# Designing a minibinder against a Hoyosellaceae CoA pyrophosphatase

The target is a CoA pyrophosphatase from Hoyosellaceae.

Target sequence: MTLSVDRALETIARHRPEPVDAPGMQAATALIVTREQDPRALFIRRAQRDGDRWSGHAALPGGKVSPADADRIATARREAHEETGVTGLATIGALDDIKGWFRTGVVTPVVFTIPEPPPLILEPSEVADADWIPLEMLADRAARTRHPYPRLGPWKAWTVPFGETGEPLIIWGLTYRILRRFLDLCR

Starting minibinder: GKEERRKLFRELLEINLKLLKKEIKRSIKLTKKVVKAGKKAIKEGTIESLKELKKVIEQLFDSIAIISMNLEHIADNTASIIAAEEADAQ

Computed backbone of the complex, before any changes:
């Protein structure tokens, strides 16, 4: 099946997301999609941190809203730059807010485009690795896995080769939900 | 096909229900630990007793989060199979 990123971007550009008013952390993520013939999206592997249950997990660039951010688009752009050095992003719009699991807060996925992958400068305290994953790879049923997590069981995921080492990236949870929604719009 | 979809759903549900049951038992044990650590903190009032109380409260919240995630997983899989079965019935 051929994905239509242009279709998804047009839909998102017209979309007026309703904010979710829920307690907890307020954050934004950057779904950065290239305008290449075979579009790619930027993913990161979070750096290992002591006591952090989510260390080393797949994520999109992003982070907490800061008081200086004018809006969630500004949050996503700032965090993407801080974590990966990326610039030159064209804002398309946002997907609907995602209310996190128990007491985790709200995440706003912001969608950007860029003509082609730029050089990256990773912030090593936040990011262990980063790579551009072809969207066609995620749309392929072969990437679908169920990853066994302790106490959570087999959870829907994508497992793909990642970075220079090829060590697999497991995309699940929030990141999976965001990309699943975006890919659905590409159909 | 339909048979593979139904088999997968049953297998996942069995795993999720076992994990949910285990986690509920864990949360009950942690609740008792919170009460015990709380009584100790009241009696002793030391920084060490307060840190122990904080730790067990965090462990209980973690367990509750796992219960919540297991329930969401069951609900999502159930909604998905209902939608697929209804589509096939039309």
């Amino acid at each position: 099946m051929t994905l239509s990123v242009d279709r998804a971007l047009e839909t998102i550009a017209r979309h007026r997301p309703e904010p979710v008013d829920a307690p907890g952390m307020q954050a934004a993520t950057a779904l950065i999609v290239t305008r290449e013939q075979d579009p790619r999206a930027l993913f990161i592997r979070r750096a290992q941190r002591d006591g952090d249950r989510w260390s080393g997990h797949a994520a999109l660039p992003g982070g907490k809203v800061s008081p200086a951010d004018a809006d969630r688009i500004a949050t996503a752009r700032r965090e993407a730059h801080e974590e990966t050095g990326v610039t030159g992003l064209a804002t398309i719009g946002a997907l609907d807010d995602i209310k996190g699991w128990f007491r985790t807060g709200v995440v706003t996925p912001v969608v950007f485009t860029i003509p082609e992958p730029p050089p990256l400068i990773l912030e090593p305290s936040e990011v262990a690795d980063a790579d551009w994953i072809p969207l066609e790879m995620l749309a392929d049923r072969a990437a679908r896995t169920r990853h066994p997590y302790p106490r959570l069981g087999p959870w829907k995921a994508w497992t793909v080769p990642f970075g220079e080492t090829g060590e697999p990236l497991i995309i699940w949870g929030l990141t999976y939900r965001i990309l699943r929604r975006f890919l659905d719009l590409c159909r | 096909g339909k048979e593979e979809r139904r088999k997968l759903f049953r297998e996942l549900l069995e795993i999720n229900l076992k994990l949910l049951k285990k986690e509920i038992k864990r949360s009950i044990k942690l609740t008792k630990k919170v009460v015990k650590a709380g009584k100790k903190a009241i009696k002793e009032g030391t920084i060490e007793s307060l840190k122990e109380l904080k730790k067990v409260i965090e462990q209980l919240f973690d367990s509750i989060a796992i219960i919540s995630m297991n329930l969401e997983h069951i609900a999502d899989n159930t909604a998905s199979i209902i939608a697929a079965e209804e589509a096939d019935a039309q």

Every structure and change in binding described here came from prediction, not from experiment.

## Design 1: I64A, M69F and E72D

With I64A, M69F and E72D together, the design scored below the starting binder, and no reliable complex emerged. All three positions lie on the binder's second helix. Ile64 had rested against the target's Phe102, Glu72 had hydrogen-bonded to Trp101, and Met69 had nestled among Trp54, Trp101, Leu152, Trp155 and Trp172. A rigid ring may fit that cluster less easily than flexible methionine, but no single substitution could be blamed.

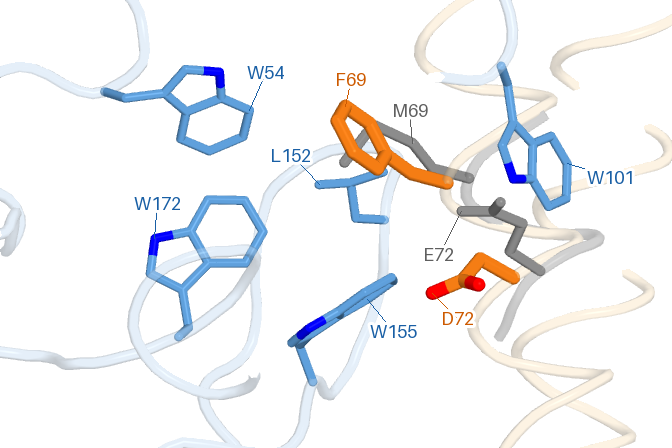
M69F and E72D near the target's Trp54, Trp101, Leu152, Trp155 and Trp172, with old side chains in gray, new ones in orange and target residues in blue. Here and below, any dashes link polar atoms that lie close in one sampled model; a bond that most other predictions lack is treated as absent in the text.

## Design 2: E23I

The predicted effect of E23I was strongly negative. Glu23, on the binder's first helix, had formed a salt bridge with Arg151 in a target loop. Isoleucine offers an arginine neither an opposite charge nor a hydrogen bond, which may explain why the binder could no longer be placed with confidence.

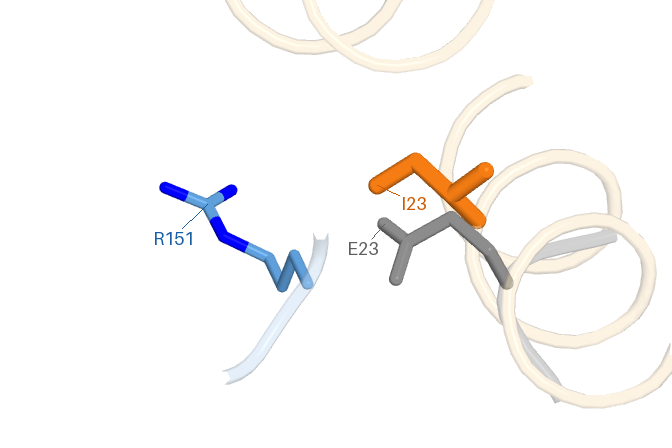
E23I beside the target's Arg151.

## Design 3: E23D, M69F and H73F

Combining E23D, M69F and H73F put the design far below the starting binder, again without a dependable structure. Aspartate kept the charge at position 23 but had less reach toward the target's Arg151. The phenylalanines replaced Met69 in the tryptophan cluster and His73 against the target's Trp155. Both poorly scoring triples contained M69F, which made it a suspect without proving the case.

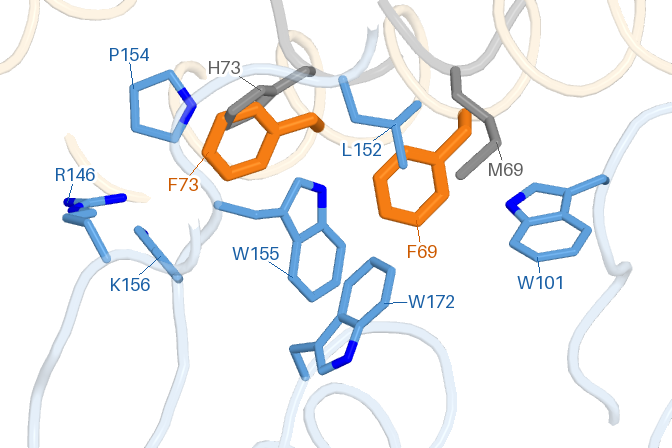
M69F and H73F among target residues including Trp101, Leu152, Trp155 and Trp172.

## Design 4: A65D

A65D left predicted binding about the same and was not kept. Ala65, on the second helix, had only grazed the target's Phe102. The aspartate formed a salt bridge with the target's Arg53 and a hydrogen bond to the backbone of Arg103, while the binder's Glu58 also paired with Arg103. The cost of pulling charged groups out of water may have offset these gains.

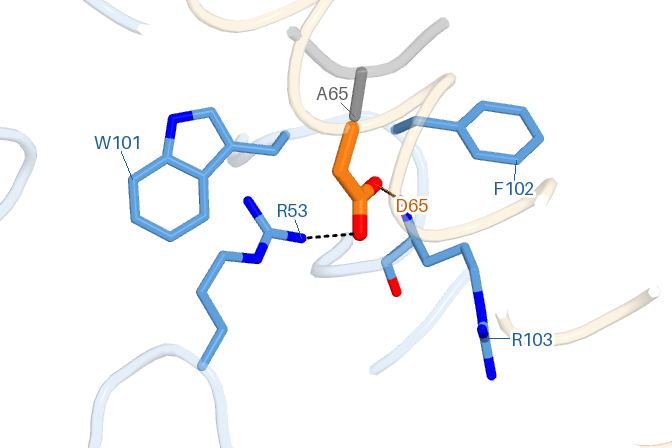
A65D with the target's Arg53, Trp101, Phe102 and Arg103.

## Design 5: K54E

K54E scored level with the starting binder, which remained the best design so far. Neither lysine nor glutamate at this second-helix position made lasting contact with the target, so the charge reversal had little to act on. A hydrogen bond appeared elsewhere, between the binder's His73 and the target's Trp155, to no evident benefit.

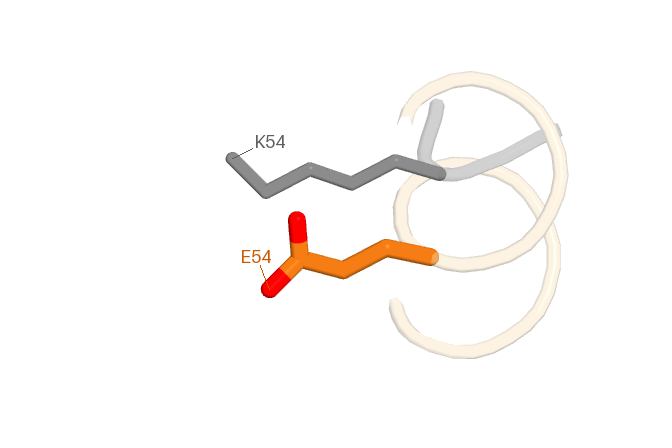
K54E, with no target residue near enough to be drawn.

## Design 6: L12W

For L12W, the predicted effect was negative. Leu12, on the first helix, had lain against the target's Arg146 and Pro154, both in strands. The much larger tryptophan may have crowded this surface, although the modelled complex was too uncertain to show it.

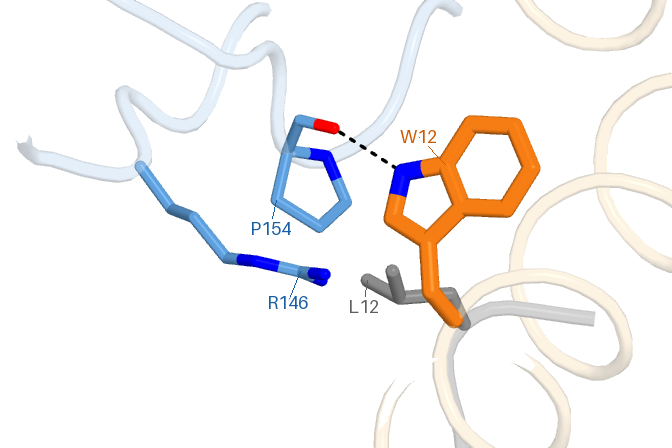
L12W next to the target's Arg146 and Pro154.

## Design 7: F61L

F61L made little difference to predicted binding and was set aside. Phe61, on the second helix, had leaned on the target's Phe102 and Arg103, whereas leucine only brushed Phe102. The binder's Leu19 also lost contact with Arg151, and Met69 with Trp155, while His73 gained a hydrogen bond to Trp155. Despite the thinner packing, the aromatic ring seemed dispensable.

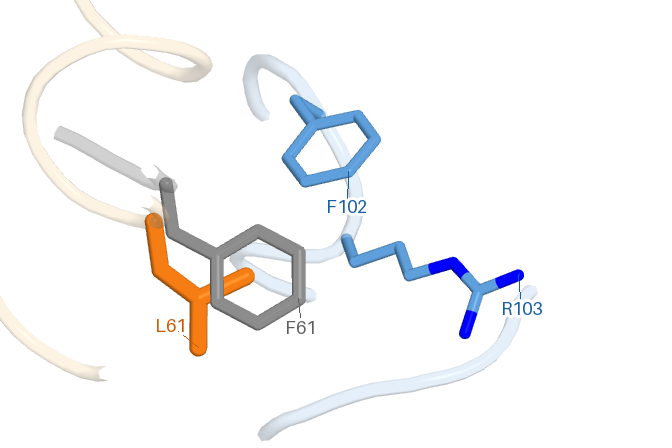
F61L facing the target's Phe102 and Arg103.

## Design 8: H73N

H73N scored above the starting binder and became the best design so far. His73 had sat against the target's Trp155. Asparagine kept that contact and added a hydrogen bond to the backbone of neighboring Pro154, and the binder's Ser68 settled against Trp101. The compact amide probably suited this spot because it could reach the strand's backbone while staying close to the tryptophan.

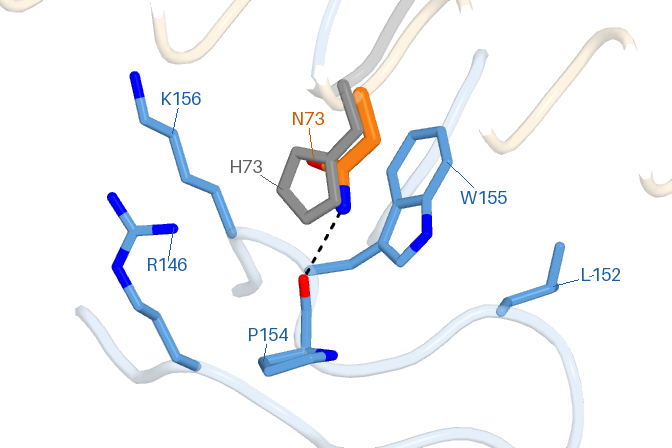
H73N alongside the target's Arg146, Leu152, Pro154, Trp155 and Lys156.

## Design 9: L19R

Adding L19R dropped the design far below the best so far, with no trustworthy binding arrangement. Leu19, on the first helix, had made a nonpolar contact with the target's Arg151. An arginine there would set one positive charge beside another, with the binder's Arg26 already nearby. Repulsion and lost packing were both plausible causes.

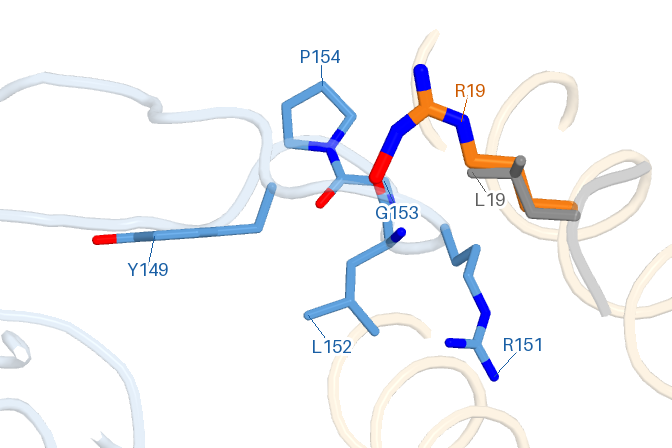
L19R near the target's Tyr149, Arg151, Leu152, Gly153 and Pro154.

## Design 10: E72D

E72D had a positive predicted effect and was carried forward with H73N. In the H73N design, Glu72 had touched the target's Trp155 and formed a salt bridge with Arg177, on a target helix. Aspartate kept the bridge but turned to Trp101, lying against it and hydrogen-bonding to it. The binder's Met69 also gained contact with Trp101 as Ser68 lost it.

The shorter acid seemed better placed to serve both Trp101 and Arg177. It had also been part of design 1, a reminder that a poor combination can hide a useful substitution.

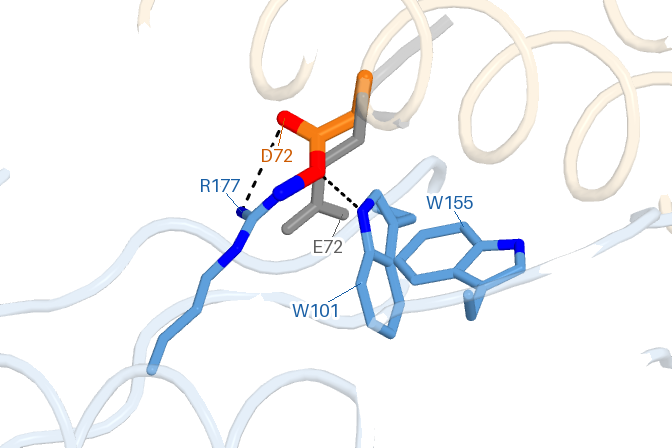
E72D with the target's Trp101, Trp155 and Arg177.

## Design 11: I64L

With I64L, the design scored about even with the best so far, so isoleucine stayed. Both side chains rested against the target's Phe102, and the binder's Ser68 regained its contact with Trp101. This loop residue apparently accepted either shape of medium-sized hydrophobic neighbor.

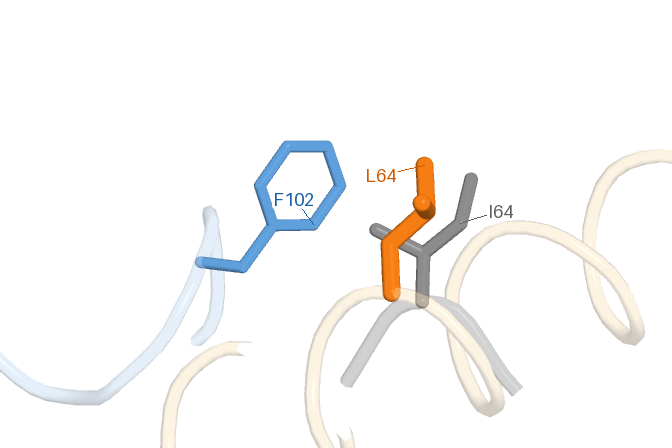
I64L against the target's Phe102.

## Design 12: E23N

E23N scored below the best design so far. Asparagine traded the salt bridge with the target's Arg151 for hydrogen bonds to that residue's side chain and backbone. The binder's Asp62 lost its own bridge to Arg151, and Arg26 moved into contact with it. Together with the larger fall for isoleucine, this suggested that polar contacts only partly replace a negative charge here.

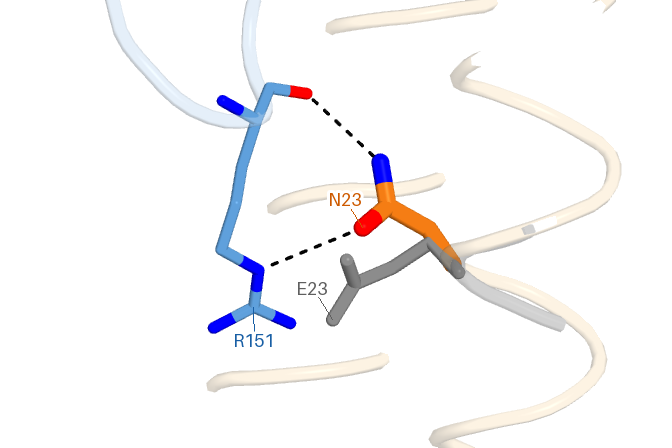
E23N beside the target's Arg151.

## Design 13: F61L

F61L, now added to the design carrying H73N and E72D, had a neutral predicted effect and was not retained. This time leucine preserved both of phenylalanine's contacts, with the target's Phe102 and Arg103. A smaller hydrophobic side chain again seemed sufficient.

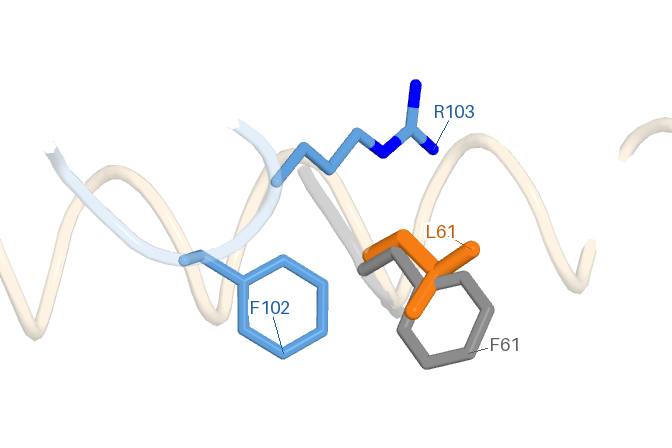
F61L with the target's Phe102 and Arg103.

## Design 14: R26Q, M69Q and D76E

The predicted effect of R26Q, M69Q and D76E together was sharply negative, and the binder's position became uncertain. R26Q removed a positive charge near the target's Arg151, and D76E lengthened the acid that had paired with Lys156. M69Q put a polar amide where methionine had met four target tryptophans and Leu152. That was the likeliest problem chemically, though it was not tested alone.

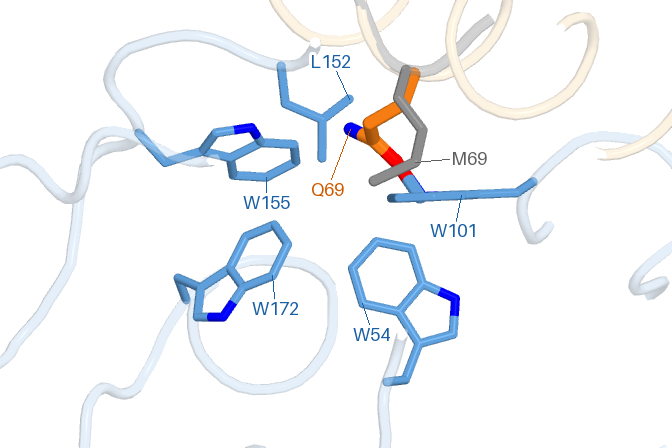
M69Q amid the target's Trp54, Trp101, Leu152, Trp155 and Trp172.

## Design 15: A65D, S68E and S80D

A65D, S68E and S80D together scored above the best design so far, and all three were kept. Along the second helix, Asp65 retained alanine's contact with the target's Phe102 and added a salt bridge to Arg53. Ser68 had only skimmed Trp101 and Phe102, but the longer Glu68 lay against Trp101 and hydrogen-bonded to the Phe102 backbone. Asp80 replaced serine's hydrogen bond to the target's Lys156 with a salt bridge.

Extra acids plausibly complemented this positively charged surface. The credit could not be divided, however, and A65D alone had been neutral in the starting binder.

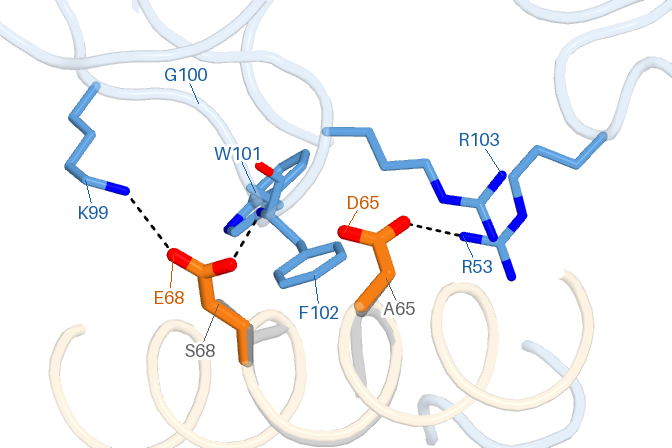
S68E and A65D by the target's Arg53 and the loop from Lys99 to Arg103.

## The final design

Design 15 was the best overall, scoring far above the starting binder with a confidently predicted interface. It carried A65D, S68E, E72D, H73N and S80D, all on the second helix.

Final sequence: GKEERRKLFRELLEINLKLLKKEIKRSIKLTKKVVKAGKKAIKEGTIESLKELKKVIEQLFDSIDIIEMNLDNIADNTADIIAAEEADAQ

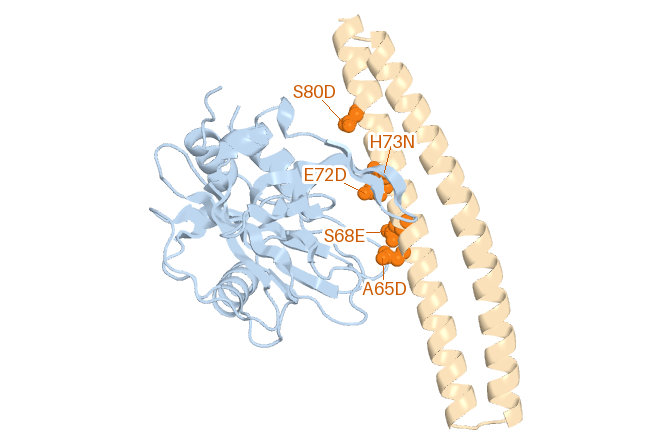
The final complex, with the target in pale blue, the binder in pale orange and side chains that differ from the start as orange spheres.

## What this target wants from a binder

The predictions favor a hydrophobic center bordered by well-placed acids. The binder's Met69 sat at that center, among the target's tryptophans. Every design replacing it scored lower, though each carried other substitutions too. Leu12, Ile15, Leu19 and Ile66 covered the target's strands and the Arg151 loop, while positions 61 and 64, facing Phe102, each tolerated leucine.

Around the center, the best-supported choices were Glu23 for the target's Arg151, Asp72 for Trp101 and Arg177, and Asn73 for the Pro154 backbone. The binder's Asp62 and Asp65 paired with Arg53, and Asp76 and Asp80 with Lys156, while Glu68 and Asn70 reached the target's backbone. Support for Asp65, Glu68 and Asp80 came only as a group.

The predictions argue against a bulky ring at binder position 12, a positive charge at 19 and a neutral residue at 23. They also give little reason to add acid indiscriminately, since glutamate at position 54, with no target partner, brought no predicted gain.